Designing a minibinder against ENY2

The target is ENY2, a small helical protein involved in transcription and mRNA export. Its binding site runs across several helices and adjoining loops, and mixes hydrophobic side chains with charged ones.

Target sequence: MVVSKMNKDAQMRAAINQKLIETGERERLKELLRAKLIECGWKDQLKAHCKEVIKEKGLEHVTVDDLVAEITPKGRALVPDSVKKELLQRIRTFLAQHASL

The starting binder has 82 residues, forming two helices joined by a loop: NLKKKIKKLRKLIKELKEKEKKVLKEFEEKLEKASGSNSAIEEFAEFMVDMLFSEVFFKQMMEFLEELLEEYEEEEKKEKNQ

All structures and binding effects here are computed, and none is measured. Each mutant is made from the running best and compared with it. Mutations always refer to the binder.

1. Problem: Binder K8 lies against target L59, E60 and V62, E42 forms a salt bridge with target R92, and M48 touches target L20. What does K8R/E42L/M48V do? Solution: It is predicted to be neutral, so the start remains the running best. R8 hydrogen-bonds to the backbone of target L59 as well as V62, and V48 adds target I91, while L42 gives up the salt bridge. Small gains and losses may cancel.

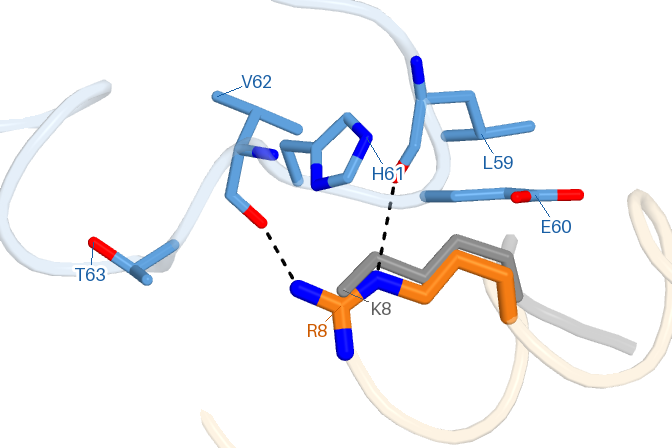
K8R near target L59, E60 and V62, with the old side chain gray, the new one orange and target residues blue. Dashes in these pictures mark polar contacts in a single prediction; only those that persist from model to model count as bonds in the text.

2. Problem: Binder K19 meets target V64 and D65, I41 grazes target L95, and F44 covers target R13, I16 and L95. How does K19L/I41W/F44L fare? Solution: Predicted binding is about the same, and the mutant is set aside. L19 trades the D65 salt bridge for contact with target V68. W41 reaches target M12 and I16, perhaps making up for the smaller L44, which leaves I16.

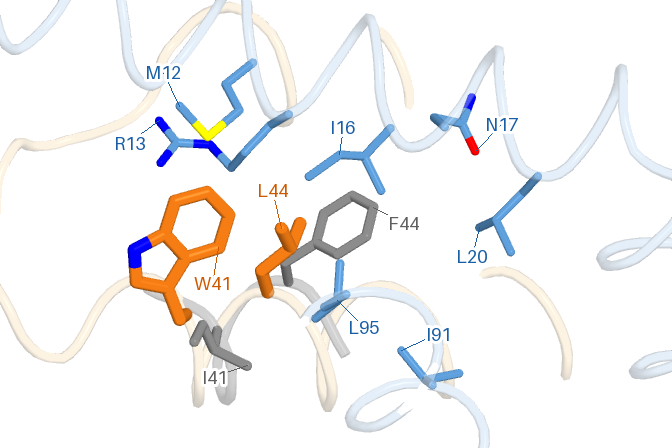
F44L and I41W beside target M12, R13, I16 and L95.

3. Problem: In the binder's loop, K33 has no steady partner and A34 only brushes the target, while F44 on the second helix touches target R13, I16 and L95. What follows from K33N/A34V/F44W? Solution: The set is predicted to be harmless, but is not adopted. W44 shifts onto target I16, N17 and L20, and neither new loop residue makes a lasting contact. The larger ring seems to exchange contacts without net benefit.

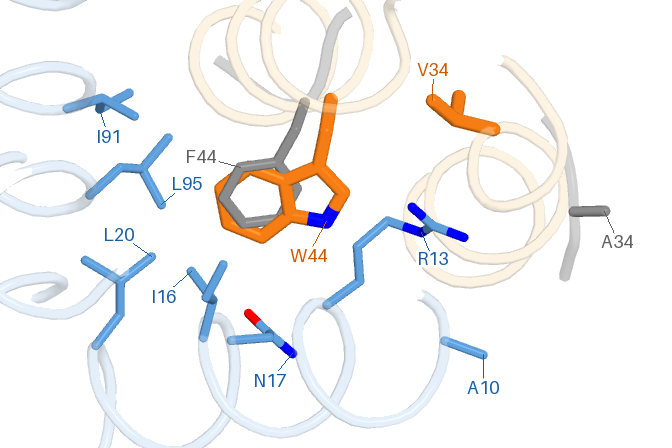
F44W and A34V with target R13, I16, N17 and L20.

4. Problem: Binder E15 rests on target V64, and E42 pairs with target R92. Does E15Y/E42D matter? Solution: Affinity is expected to stay about level, and the running best stands. Y15 still touches V64 and the shorter D42 still reaches R92, so preserved contacts probably explain the result.

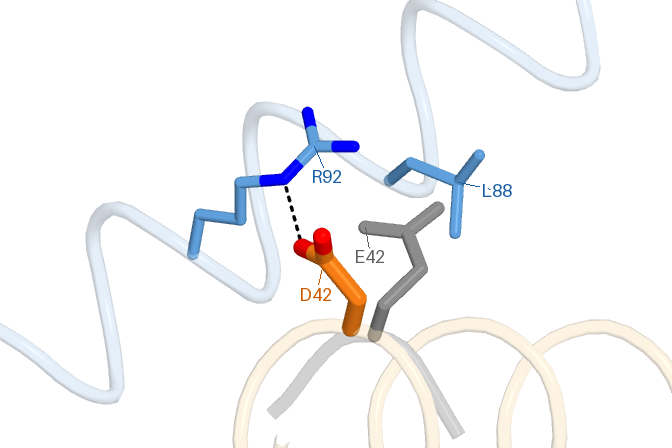
E42D near target L88 and R92.

5. Problem: Binder E15 touches target V64, and V49 sits against target L87 and L88. What is the effect of E15D/V49L? Solution: Predicted binding is stronger, and this becomes the running best. D15 keeps the V64 contact, while L49 holds both leucines and adds target K84. Fuller hydrophobic packing by the longer side chain is a plausible cause, although the two mutations are not separated.

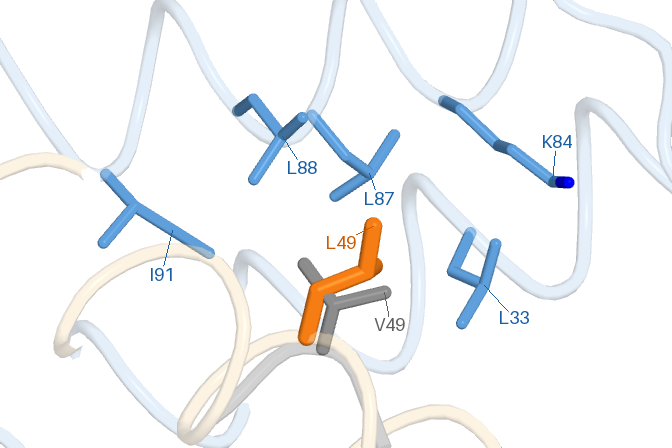
V49L among target K84, L87 and L88.

6. Problem: Binder V56 nestles against target L33, R34 and W42, and M61 meets target C50 and I71. What happens with V56E/M61W? Solution: A large loss is predicted, and the mutant is dropped. E56 loses L33, while W61 keeps its partners and adds target L67. Placing a carboxylate on a largely hydrophobic patch is probably costly, though the bulky tryptophan may contribute.

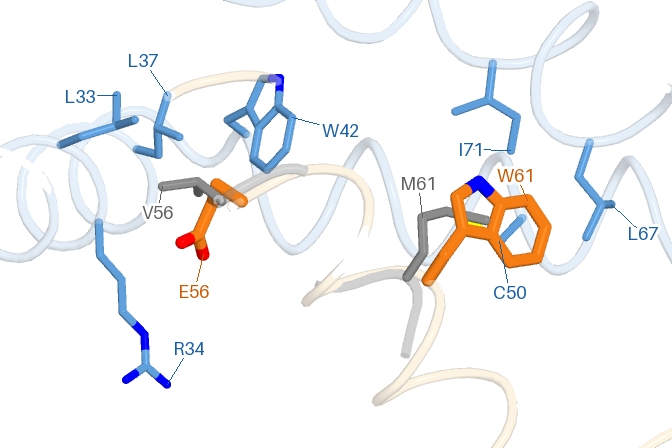
V56E and M61W with target L33, R34, W42, C50, L67 and I71.

7. Problem: Binder L12 contacts target V62, T63 and V64, S37 skims target D9, and M48 touches target L20 and I91. How does L12G/S37K/M48F compare? Solution: It is predicted to be deleterious and is discarded. G12 retains only a faint touch on V64, K37 finds no partner, and F48 adds target R26. Glycine removes packing and tends to destabilize helices, making it a likely cause, but the phenylalanine cannot be cleared.

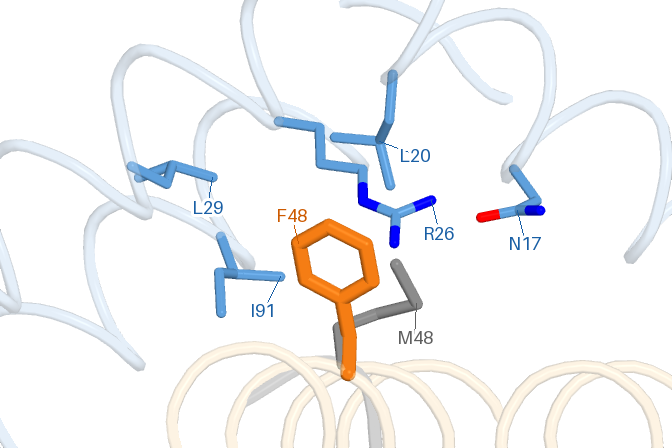
M48F beside target L20, R26 and I91.

8. Problem: Binder M51 lies on target R26, Q60 touches target W42 and K43, and E75 has no steady target contact. What does M51L/Q60A/E75K bring? Solution: It is expected to enhance affinity and becomes the running best. L51 only grazes R26, A60 keeps just W42, and K75 stays unengaged, so the mutated residues' contacts do not explain the gain. Elsewhere, binder E28 now bonds with target N17 and R26, and binder E32 meets target A14, suggesting that the first helix settles differently.

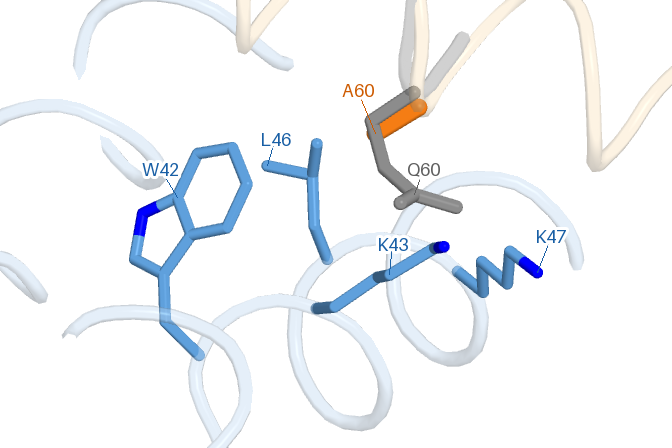
Q60A near target W42 and K43.

9. Problem: Binder I41 touches target L95, L49 covers target K84, L87 and L88, and F64 spans target K47, C50, K51 and I54. Where does I41G/L49Q/F64V lead? Solution: Predicted binding is weaker, so the running best is unchanged. G41 nearly leaves L95, V64 on the binder misses I54, and Q49 loses L88 while hydrogen-bonding to the K84 backbone. One new hydrogen bond apparently cannot repay thinner hydrophobic packing in three places.

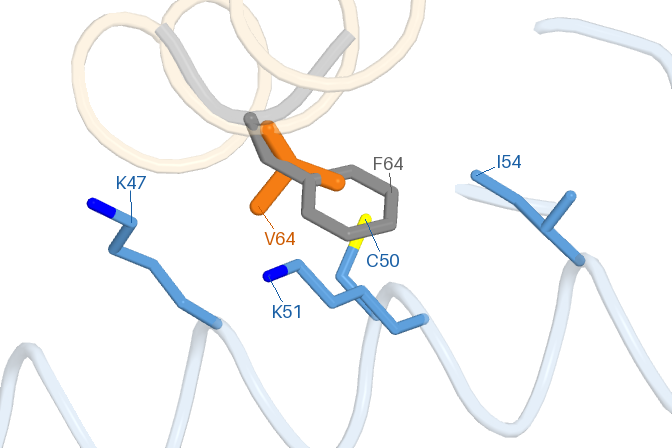
F64V with target K47, C50, K51 and I54.

10. Problem: Binder E28 bonds with target N17 and R26, F58 brushes target V68, and K59 sits near the like charge of target R34. What comes of E28A/F58M/K59Y? Solution: The combination is predicted to be harmful and is not kept. A28 and M58 make no steady contacts, and Y59 only skims R34. Losing the glutamate's hydrogen bond and salt bridge may outweigh any relief from charge repulsion.

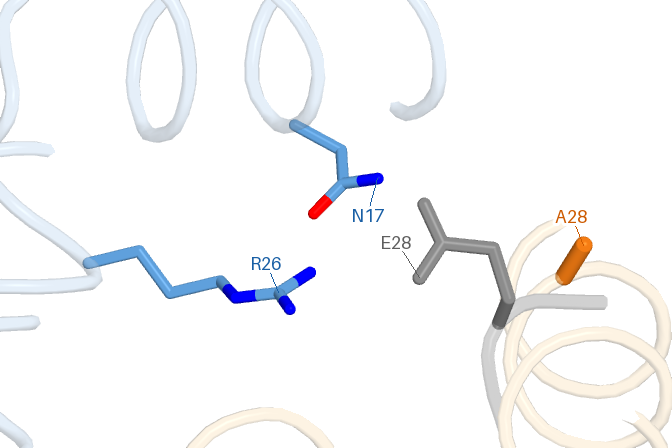
E28A near target N17 and R26.

11. Problem: Binder L51 and F58 lightly touch target R26 and V68, respectively, and E63 forms salt bridges with target K43 and K47. How does L51D/F58M/E63Y perform? Solution: It is expected to reduce affinity sharply and is rejected. Y63 loses both bridges, and M58 leaves the target. D51 pairs with R26, but binder E28 lets go of that arginine. Trading one bridge for another while losing two more could account for the drop.

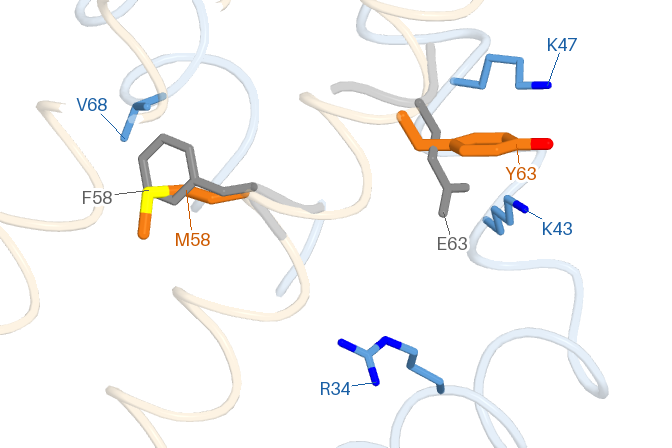
E63Y and F58M with target K43, K47 and V68.

12. Problem: Binder A40 grazes target D9 and R13, I41 touches target L95, and M61 rests on target L67 and V68. What does A40D/I41K/M61I change? Solution: The predicted effect is neutral, and the running best stays. D40 has no steady partner, K41 still touches L95, presumably through its carbon chain, and I61 lightly contacts target L46, C50, L67 and I71. These positions seem to allow some variety.

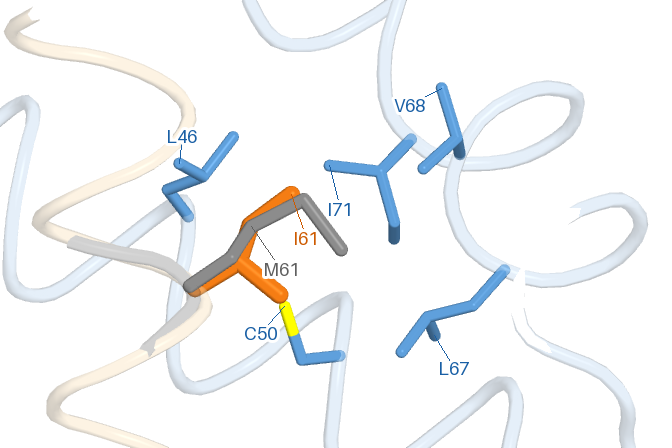
M61I among target L46, C50, L67, V68 and I71.

13. Problem: Binder S35 and A40 both make slight contact with target D9 and R13. What is the result of S35P/A40F? Solution: There is a predicted loss, and the pair is dropped. F40 gains packing against target M12, R13 and I16, while P35 keeps the same faint contacts. However, binder E28 loses target N17 and R26. Proline's rigid backbone or the bulky ring may reposition the end of the first helix.

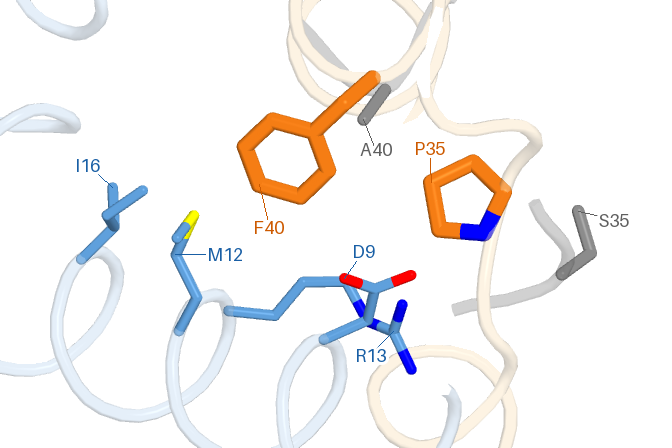
A40F and S35P beside target D9, M12, R13 and I16.

14. Problem: Binder A34 touches target D9, A40 skims target D9 and R13, and E43 forms a salt bridge with R13. What about A34V/A40F/E43T? Solution: Predicted binding is little changed, and the mutant is not carried forward. T43 loses the bridge, the V34 backbone hydrogen-bonds to R13, and F40 again covers target M12, R13 and I16. Since F40 is tolerated here, proline becomes the likelier culprit in mutant 13, though the accompanying mutations differ.

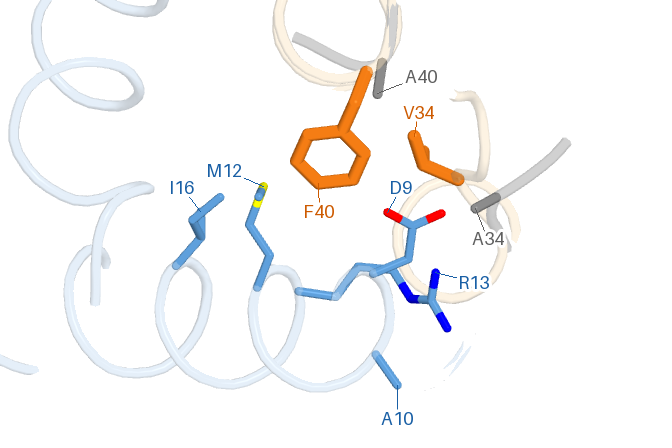
A40F and A34V with target D9, M12, R13 and I16.

15. Problem: Binder F44 now contacts target R13, I16, N17, L20 and L95, and L52 meets target L29 and K30. How does F44W/L52V turn out? Solution: It is predicted to be deleterious and is set aside. W44 retains only R13 and I16, while V52 adds target L33. Tryptophan was tolerated in mutant 3, so it may fit this running best less well, or valine, a poorer helix former, may be responsible.

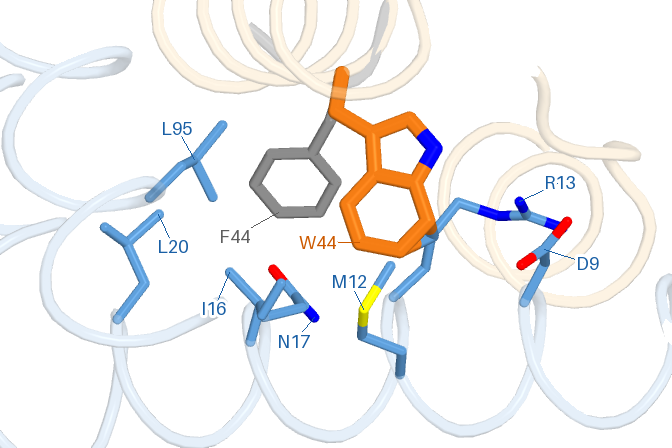
F44W near target R13, I16, N17, L20 and L95.

16. Problem: Binder A34 touches target D9, M48 meets target R26 and I91, and A60 sits against target W42. What does A34L/M48F/A60L do? Solution: Weaker binding is predicted, leaving the running best in place. L34 only grazes target R13, F48 adds target L20, and L60 adds target K43, but binder E28 and E32 lose their hydrogen bonds to target N17. The extra bulk may disturb the fit. Both mutants containing M48F lose ground, although neither isolates it.

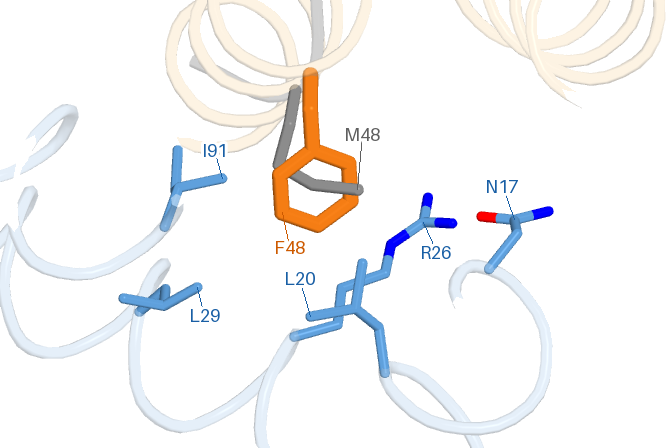
M48F with target L20, R26, L29 and I91.

17. Problem: Binder K33 brushes target R13, A34 touches target D9, and F53 lies among target W42, G75, R76 and V79. What is the effect of K33Q/A34Q/F53L? Solution: Affinity is expected to fall, and the mutant is discarded. The Q33 backbone hydrogen-bonds to R13 and Q34 reaches target M6, but L53 exchanges all its former partners for target L33. Leucine probably cannot fill the space occupied by the aromatic ring.

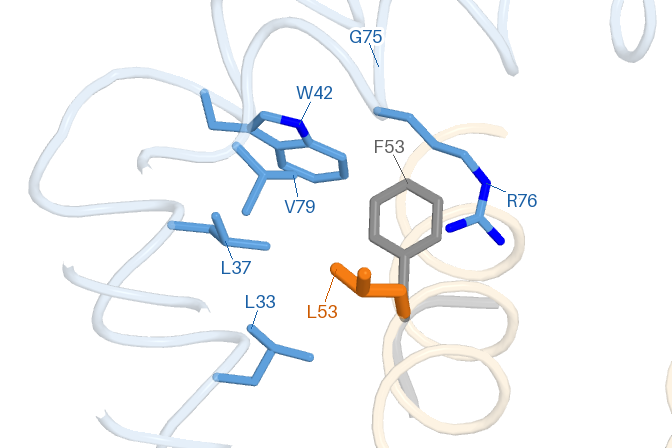
F53L among target L33, W42, G75, R76 and V79.

18. Problem: Binder L52 lies against target L29 and K30, and E63 pairs with target K43 and K47. How does L52E/E63D fare? Solution: It is predicted to be very harmful and is not adopted. E52 abandons its packing for a salt bridge with target R26, and the shorter D63 keeps only K43. Replacing a hydrophobic contact with a charge likely costs more than the new bridge returns, and losing K47 may add to the cost.

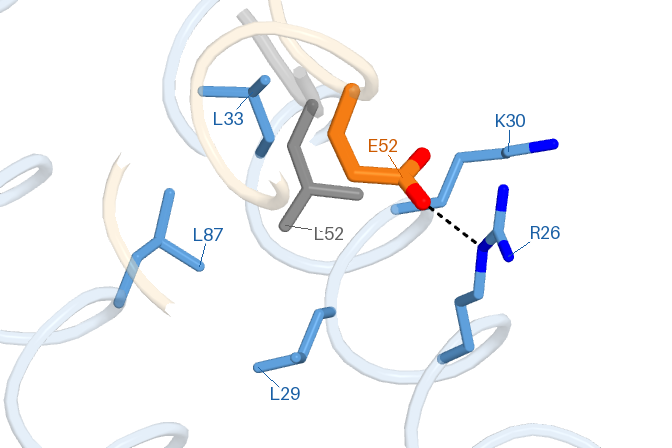
L52E beside target R26, L29 and K30.

The best design overall is mutant 8, which carries E15D/V49L/M51L/Q60A/E75K relative to the start. Its predicted binding is much stronger than the starting design's, and its interface is modelled with confidence.

Final sequence: NLKKKIKKLRKLIKDLKEKEKKVLKEFEEKLEKASGSNSAIEEFAEFMLDLLFSEVFFKAMMEFLEELLEEYEEKEKKEKNQ

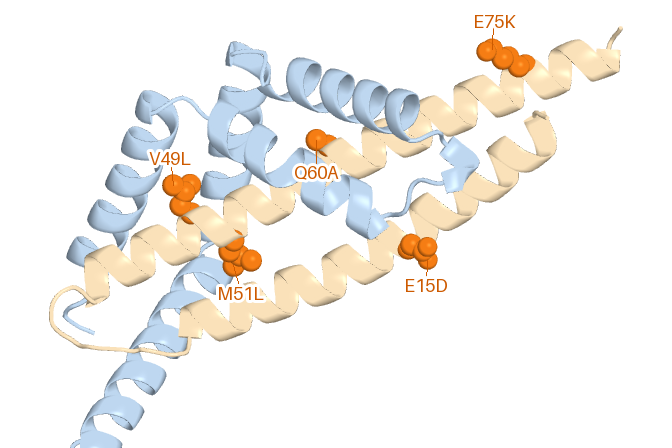
The final complex, with the target pale blue, the binder pale orange and side chains that differ from the start as orange spheres.

Because every mutant combines mutations, preferences at single positions remain inferences. The predictions favor a hydrophobic face along the binder's second helix: phenylalanine at 44 against target I16, L20 and L95, leucine at 49 against target L87 and L88, leucine at 52 against target L29, and valine at 56 against target L33 and W42. They also favor aromatic rings at 53, by target W42 and V79, and at 64, by target C50 and I54. Binder F57, against target L46 and I71, is part of this face but is never varied. On the first helix, leucine at 12 supplies packing against target V62 and T63.

Around that face, the predictions favor glutamate at binder 28 for target N17 and R26, and at 63 for target K43 and K47, with more freedom at 15, 41 and 42. They disfavor designs with acids at 52 or 56, glycine at 12 or 41, proline at 35, phenylalanine at 48, or smaller side chains at 53 and 64.